The target was a FAS1-like dehydratase domain-containing protein from a Chloroflexota bacterium.

Target sequence: MTAEPDFHDLARGDEFLLPSFSFDASSIRAYLDATGEPVERWDGVVPPIAAGALALGALMERVPLPGGALHAGQEFEFLRAIAPGESLETLVRVAQRSERRGTLLLALEVELRSSSDGETVLRGRSTVAAPAGEAAS

Starting binder sequence: MKIKLNFLIPLDPNAKYIAGSIRIDGDTAKVIFILRKKDKKTGKNIYIPIIAELEYDKEKGEYVQKKLYIYTKIR

Predicted structure:
Amino acid sequence: MTAEPDFHDLARGDEFLLPSFSFDASSIRAYLDATGEPVERWDGVVPPIAAGALALGALMERVPLPGGALHAGQEFEFLRAIAPGESLETLVRVAQRSERRGTLLLALEVELRSSSDGETVLRGRSTVAAPAGEAAS
Amino acid sequence: MKIKLNFLIPLDPNAKYIAGSIRIDGDTAKVIFILRKKDKKTGKNIYIPIIAELEYDKEKGEYVQKKLYIYTKIR
């Protein structure tokens, strides 16, 4: 049935995968040129925060946020360098869901895992606040 | 390496983070995210830089946000 989970239906413990992605050397170069970062700083590796940003973008595409949502917090832990062309799979887990006074707080954890060795290369935690329940379901 | 950001960034249903960069200089760091939104009046994409200045906290072992700028320049 539905391919997209509704934001207000997310429950603690829910897990889902985002499509795999990778950066080859030419894509890294194009990204650095577009963002203005010094090429020599990241030559030969994927910029770690770029991988994090793309994972968040993919999450936002998969789970559209309701009107009034706020990105309230973001943590990243960079565990190792990511090689050009390394295929990354993003696992998303709903770590926390709580509601108080009409405000829903949701914590979403992400792990980027390498297909080459199964190791986690990046962990993230996003905290989102939104109006509770009114527009969804 | 760990970074921790605290902010209140409004997200529209059409909003998407599309880019990010970090520049580390010793105990300080600057993180930049680009948020893409859709202008409701014109239908065109709007690109909003979000810039965080961080300092390393030795007790926590992480870069912690000290300043945040949401760049809403007209034009």
């Amino acid at each position: 049935m539905t391919a997209e989970p509704d934001f207000h239906d997310l429950a603690r413990g829910d897990e889902f995968l985002l499509p795999s992605f990778s950066f080859d050397a030419s894509s890294i170069r194009a990204y650095l040129d577009a963002t203005g970062e010094p090429v020599e700083r990241w030559d030969g590796v994927v910029p770690p925060i770029a991988a994090g940003a793309l994972a968040l973008g993919a999450l936002m595409e998969r789970v559209p946020l309701p009107g009034g949502a706020l990105h309230a917090g973001q943590e990243f832990e960079f565990l190792r360098a990511i090689a050009p062309g390394e295929s990354l799979e993003t696992l998303v887990r709903v770590a926390q869901r709580s509601e108080r006074r009409g405000t829903l707080l949701l914590a979403l954890e992400v792990e980027l895992r390498s297909s080459s060795d199964g190791e986690t290369v990046l962990r993230g935690r996003s905290t989102v606040a939104a109006p509770a329940g009114e527009a969804a379901s | 390496m760990k970074i921790k950001l605290n902010f209140l960034i409004p997200l529209d249903p059409n909003a998407k983070y599309i880019a990010g960069s970090i520049r580390i200089d010793g105990d300080t760091a600057k993180v930049i995210f680009i948020l893409r939104k859709k202008d409701k009046k014109t239908g065109k994409n709007i690109y909003i830089p979000i810039i965080a200045e961080l300092e390393y906290d030795k007790e926590k072992g992480e870069y912690v946000q000290k300043k945040l700028y949401i760049y809403t320049k007209i034009r």

All structures and binding effects described here were predicted computationally, and none was measured.

## Mutant 1: positions 3 and 15

The binder received p.Ile3His and p.Ala15Lys. In its first strand, Ile3 had made a backbone hydrogen bond with target Phe76 and rested against Phe76 and Phe78, while loop residue Ala15 only grazed target Met60. The mutant underperformed severely in silico and was discarded. No reliable complex emerged. A polar imidazole may have suited the aromatic patch poorly, although the lysine could also have been responsible.

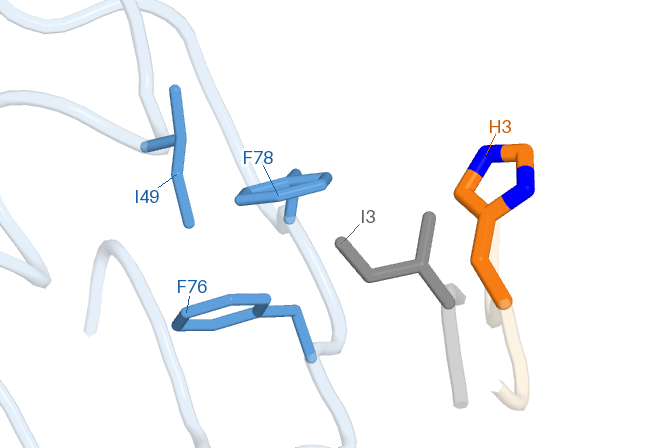
Binder p.Ile3His near target Ile49, Phe76 and Phe78, with the old side chain gray, the new one orange and target residues blue. Each close-up shows one of several predicted models, with close polar atoms joined by dashes; a bond that most other predictions lack is treated as absent in the text.

## Mutant 2: positions 5 and 16

Two strand residues were changed by p.Leu5Phe and p.Lys16Arg. Leu5 had paired its backbone with target Gln74 and leaned on that residue; Lys16 had touched target Gly57 and formed a salt bridge with Glu61. The combination was computed to be favorable and became the parent sequence. Phe5 additionally reached target Phe76, which binder Ile3 ceased to pack against. Arg16 kept the salt bridge and lay along target Met60 and Glu61. Either larger side chain may have helped by covering more surface.

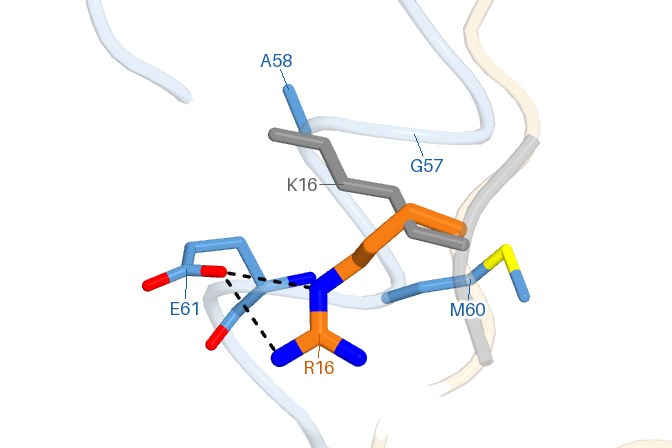
Binder p.Lys16Arg with target Gly57, Met60 and Glu61.

## Mutant 3: positions 8, 11 and 17

This mutant combined p.Leu8Ala, p.Leu11Tyr and p.Tyr17Phe. On the target, Leu8 had contacted Leu70 and Ala72; Leu11 had met Met60, Leu65 and His71; and Tyr17 had covered Leu56, Met60 and His71, hydrogen-bonding to the histidine. It was a far poorer predicted binder and was rejected. Ala8 retained only target Leu70. Tyr11 gained a hydrogen bond to target His71 but left Met60, and Phe17 lost Leu56 and His71. The new bond apparently could not compensate for the disturbed packing.

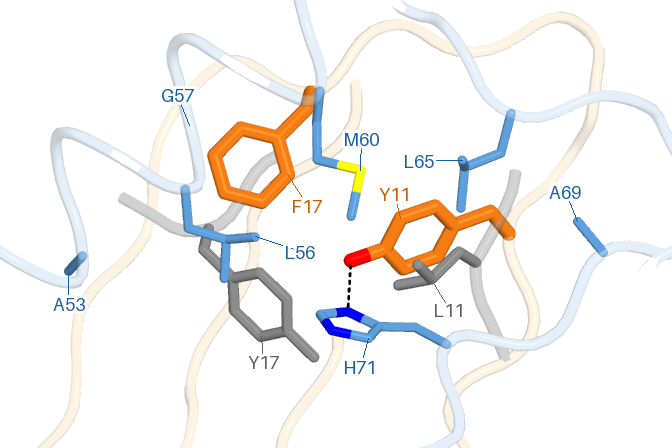
Binder p.Leu11Tyr and p.Tyr17Phe among target Leu56, Met60, Leu65 and His71.

## Mutant 4: positions 16 and 18

The third strand was altered by p.Arg16Met and p.Ile18Tyr. Arg16 had supplied the salt bridge to target Glu61, whereas Ile18 merely brushed target Tyr31 and Leu54. The result was inferior by the score, and the parent sequence stood. Met16 still lay against target Met60 and Glu61 but could not form an ion pair, and Tyr18 found no stable partner. Loss of the charge was a plausible cause.

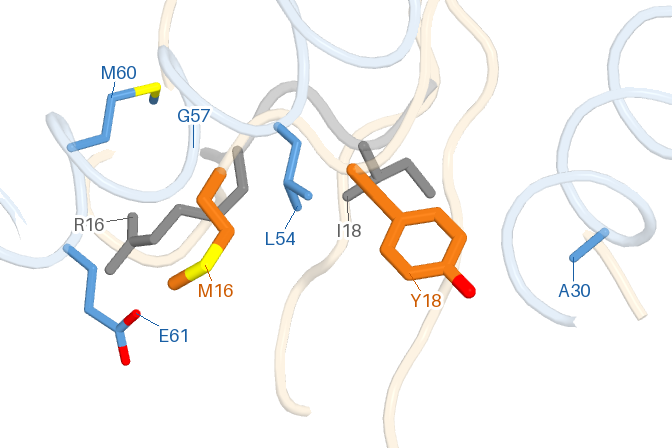
Binder p.Arg16Met and p.Ile18Tyr beside target Leu54, Met60 and Glu61.

## Mutant 5: positions 5, 17 and 19

Here p.Phe5Glu was joined by p.Tyr17Phe and p.Ala19Gly. Phe5 had rested on target Gln74 and Phe76, Tyr17 had hydrogen-bonded to target His71, and Ala19 had touched target Tyr31. The set was predicted to be highly damaging and was dropped. The binder could not be placed with confidence. A carboxylate beside an aromatic ring, a missing hydroxyl and a flexible glycine within a strand were all possible liabilities.

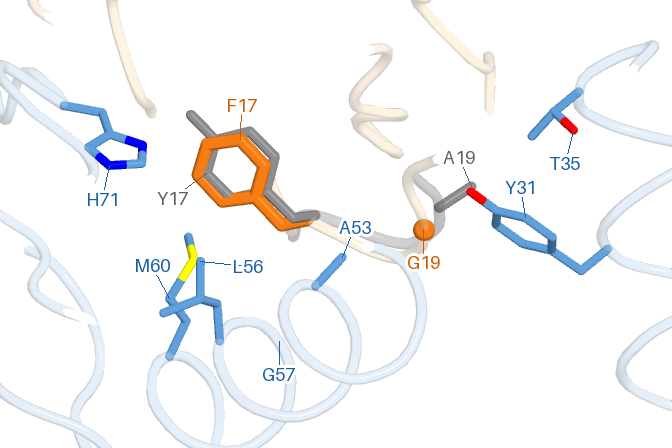
Binder p.Tyr17Phe and p.Ala19Gly with target Tyr31, Leu56, Met60 and His71.

## Mutant 6: positions 1, 18 and 31

The mutations were p.Met1Asp, p.Ile18Phe and p.Val31Tyr. Met1 had engaged target Phe78 through backbone bonding and packing; Ile18 and Val31 had only skimmed target Leu54 and Ile49, respectively. This mutant underperformed in silico and was not retained. Asp1 gave up its hold on target Phe78, Phe18 remained marginal, and binder Tyr31 reached target Phe76 as binder Phe5 lost it. A short, charged residue may have loosened the end of the paired strand.

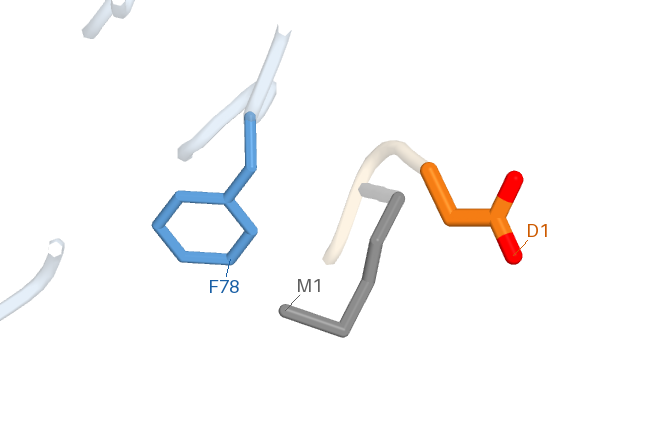
Binder p.Met1Asp next to target Phe78.

## Mutant 7: positions 1, 2 and 23

Next came p.Met1Val, p.Lys2Arg and p.Arg23His. Met1 and Lys2 had lain against target Phe78 and Glu77, respectively, and Arg23 had sat near the like-charged target Arg41. Their replacement was computed to be unfavorable, leaving the parent sequence unchanged. Val1 and Arg2 preserved their predecessors' contacts, and His23 hydrogen-bonded to target Arg41. However, binder Gly20 and Ser21 lost hydrogen bonds to target Tyr31 and Glu37, which may have outweighed any relief of repulsion.

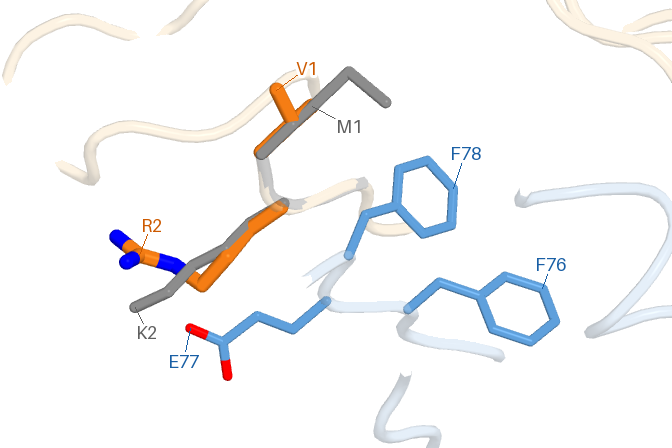
Binder p.Met1Val and p.Lys2Arg along target Phe76, Glu77 and Phe78.

## Mutant 8: positions 20 and 33

Neighboring strands received p.Gly20Ile and p.Phe33Asp. The Gly20 backbone had hydrogen-bonded to target Tyr31, and Phe33 had nestled against target Ile49, Ala53 and Phe76. The mutant proved greatly inferior by the score and was set aside. Its binding geometry was unresolved. Aspartate probably placed an unpaired charge in a hydrophobic patch, and isoleucine may have crowded the space that glycine left open.

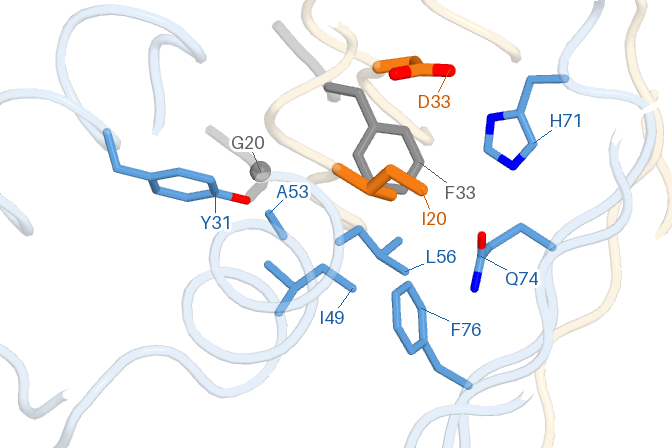
Binder p.Gly20Ile and p.Phe33Asp near target Tyr31, Ile49, Ala53 and Phe76.

## Mutant 9: positions 9 and 15

This mutant carried p.Ile9Glu and p.Ala15Val. In the second strand, Ile9 had paired its backbone with target His71; Ala15 had scarcely met target Met60. The pair was computed to be strongly unfavorable and was abandoned. No dependable model of the complex resulted. Glutamate, a weaker strand former, may have disrupted the pairing. Alternatively, position 15 may have needed a small residue, since lysine there had accompanied a similar outcome.

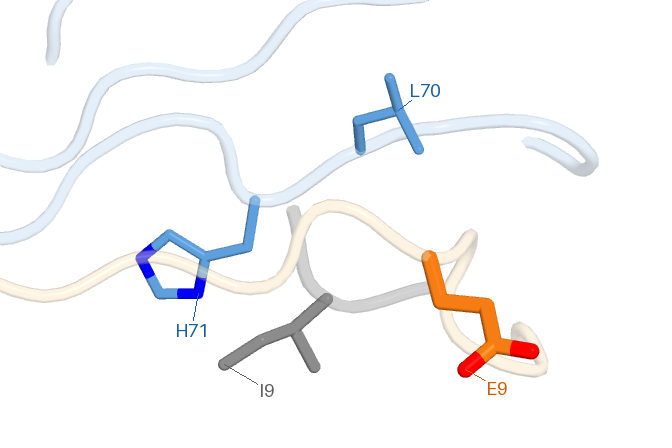
Binder p.Ile9Glu opposite target Leu70 and His71.

## Mutant 10: positions 7 and 33

Two aromatic residues were replaced through p.Phe7Ala and p.Phe33Leu. Loop residue Phe7 had spanned target His71 to Gln74, and Phe33 had covered target Ile49, Ala53 and Phe76. A poorer predicted binder resulted, so neither mutation was kept. Ala7 preserved only the backbone bond to target Ala72, and Leu33 hardly reached Ile49 and Ala53. Both smaller side chains probably left target surface uncovered.

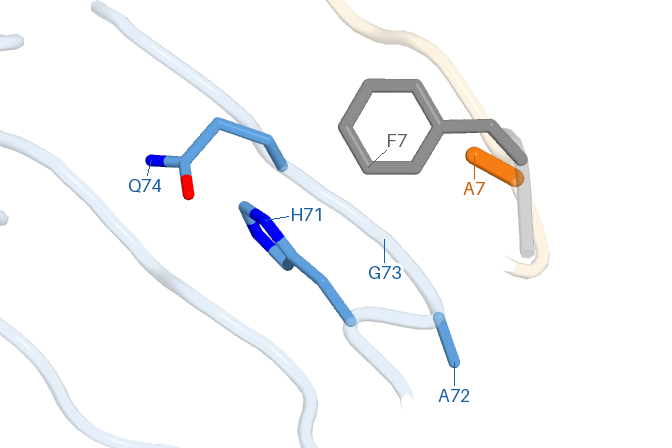
Binder p.Phe7Ala over target His71, Ala72, Gly73 and Gln74.

## Mutant 11: positions 10, 21 and 33

Here p.Phe33Leu was combined with p.Pro10Ala and p.Ser21Leu. Alongside the hydrophobic contacts of Phe33, Pro10 had rested on target Leu70 and Ser21 had hydrogen-bonded to target Glu37. The parent sequence outperformed this mutant in silico and was retained. Leu21 exchanged the hydrogen bond for packing on target Tyr31, Thr35 and Glu37, while Ala10 and Leu33 made only glancing contact. The recurrence suggested, without proving, that leucine filled position 33 inadequately.

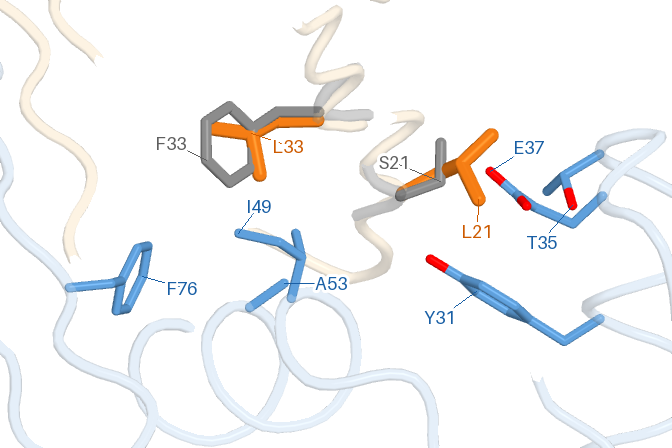
Binder p.Ser21Leu and p.Phe33Leu with target Tyr31, Glu37, Ile49 and Phe76.

## Mutant 12: positions 2, 12 and 16

The binder was given p.Lys2His, p.Asp12Ile and p.Arg16His. Lys2 had lain beside target Glu77, loop residue Asp12 had grazed target Leu65 and Pro66, and Arg16 had paired with target Glu61. These mutations were predicted to be severely damaging and went no further. The complex could not be modelled convincingly. Being short and mostly neutral, histidine probably complemented the glutamates poorly, although losing the aspartate might also have reshaped the loop.

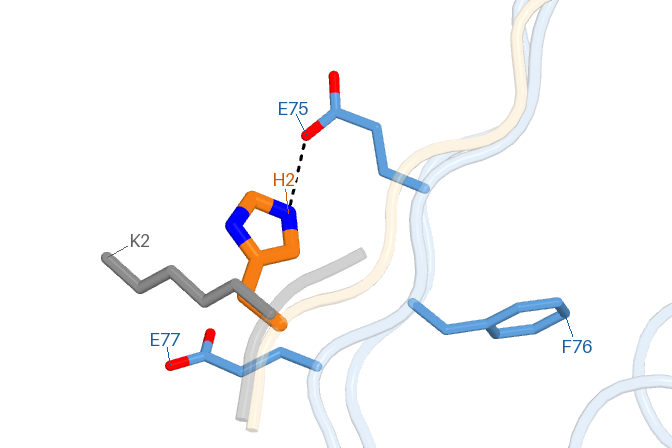
Binder p.Lys2His near target Glu75, Phe76 and Glu77.

## Mutant 13: positions 8 and 18

This mutant paired p.Leu8Ala with p.Ile18Met. Leu8 had touched target Leu70 and Ala72, and Ile18 had been peripheral, near target Tyr31 and Leu54. The pair was predicted to be tolerated, with essentially no change, and was not adopted. Ala8 kept target Leu70, and Met18 only brushed Ala53 and Leu54. Neither original side chain seemed essential, which pointed to positions 11 and 17 as the likelier problem in mutant 3.

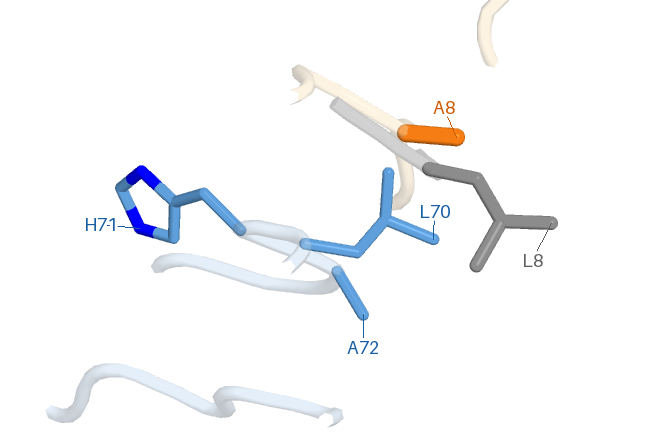
Binder p.Leu8Ala beside target Leu70, His71 and Ala72.

## Mutant 14: positions 19 and 49

The third and fifth strands received p.Ala19Phe and p.Pro49Ile. Ala19 had touched only target Tyr31, and Pro49 had no persistent target contact. The mutant was superior by the score and became the parent sequence. Phe19 settled among target Phe23, Tyr31, Pro47 and Ala50, while binder Ile49 just reached target Ala34. Binder Ile34 also gained target Tyr31 and Ala34. The ring probably filled a hydrophobic hollow, though removing a proline may also have regularized the sheet.

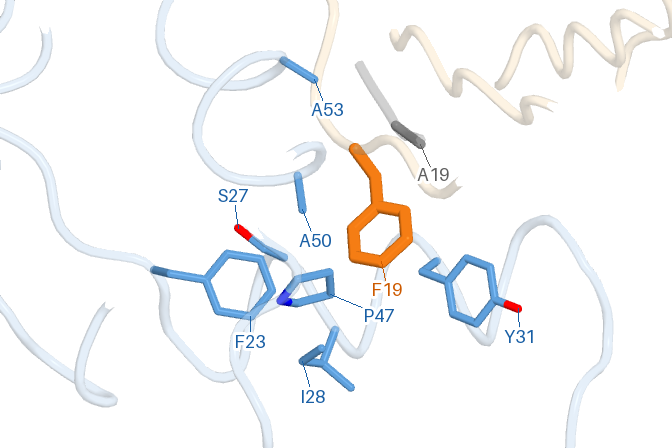
Binder p.Ala19Phe among target Phe23, Tyr31, Pro47 and Ala50.

## Mutant 15: positions 22, 30 and 41

The mutations were p.Ile22Leu, p.Lys30Tyr and p.Lys41Glu. Strand residue Ile22 had leaned on target Ile49, whereas neither lysine had consistently met the target. Together they were predicted to be advantageous, and the mutant became the parent sequence. Leu22 kept the same partner, Tyr30 and Glu41 remained out of contact, and binder Phe33 gained packing on target Ala53. These modest differences did not clearly explain the improvement.

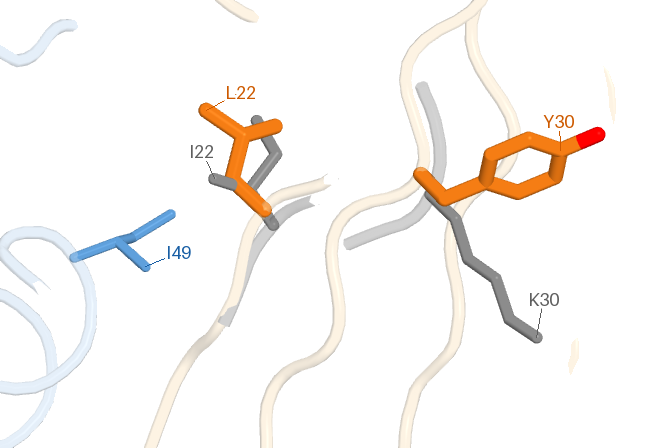
Binder p.Ile22Leu and p.Lys30Tyr, shown with target Ile49.

## Mutant 16: positions 5, 19 and 34

Two reversions, p.Phe5Leu and p.Phe19Ala, accompanied p.Ile34Leu. On the target, Phe5 had contacted Gln74 and Phe76; Phe19 had met Phe23, Tyr31 and Ala50; and Ile34 had covered Tyr31 and Ala34. The mutant was a much poorer predicted binder and was rejected. Leu5 lost target Phe76, Ala19 retained only Tyr31, and Leu34 disengaged. This supported a role for the two rings, although their separate contributions remained unknown.

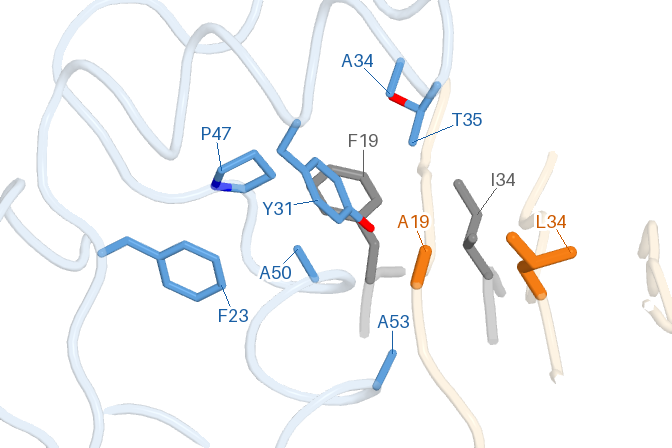
Binder p.Phe19Ala and p.Ile34Leu near target Phe23, Tyr31, Ala34 and Ala50.

## What the predictions favored

Mutant 15 was the best design overall, with a confidently modelled interface and far better predicted binding than the starting design. It carried p.Leu5Phe, p.Lys16Arg, p.Ala19Phe, p.Ile22Leu, p.Lys30Tyr, p.Lys41Glu and p.Pro49Ile.

Final binder sequence: MKIKFNFLIPLDPNARYIFGSLRIDGDTAYVIFILRKKDKETGKNIYIIIIAELEYDKEKGEYVQKKLYIYTKIR

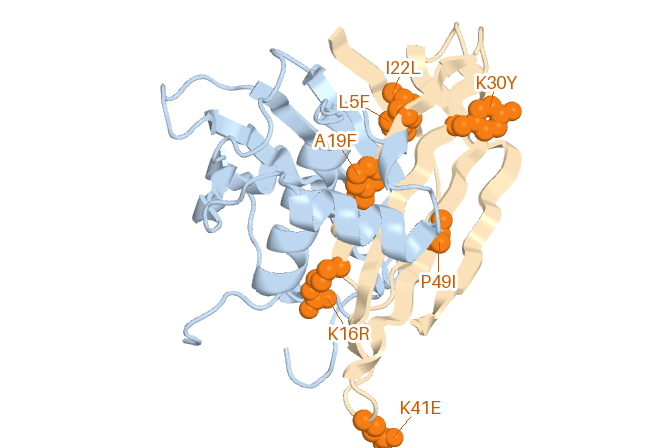
The final complex, with the target pale blue, the binder pale orange and side chains differing from the start as orange spheres.

The predictions favored a binder whose residues 1 to 11 paired their backbone along target Ala69 to Phe78, with hydrophobic side chains at positions 1, 3, 9 and 11 and phenylalanine at 5 and 7. Against the target's helices, they favored binder Phe19 near Phe23, Tyr31 and Ala50, binder Leu22 and Phe33 over Ile49, and binder Ile34 beside Ala34. The preferred polar anchors were binder Arg16, paired with target Glu61, and binder Tyr17, bonded to target His71.

Because mutations were always combined, individual preferences remained inferences. Binder positions 8 and 18 appeared to allow some variation. The predictions argued against acidic residues at binder positions 1, 5, 9 and 33, histidine at 3, larger residues at 15 and 20, loss of the charge at 16 or the hydroxyl at 17, and smaller replacements for the interface phenylalanines.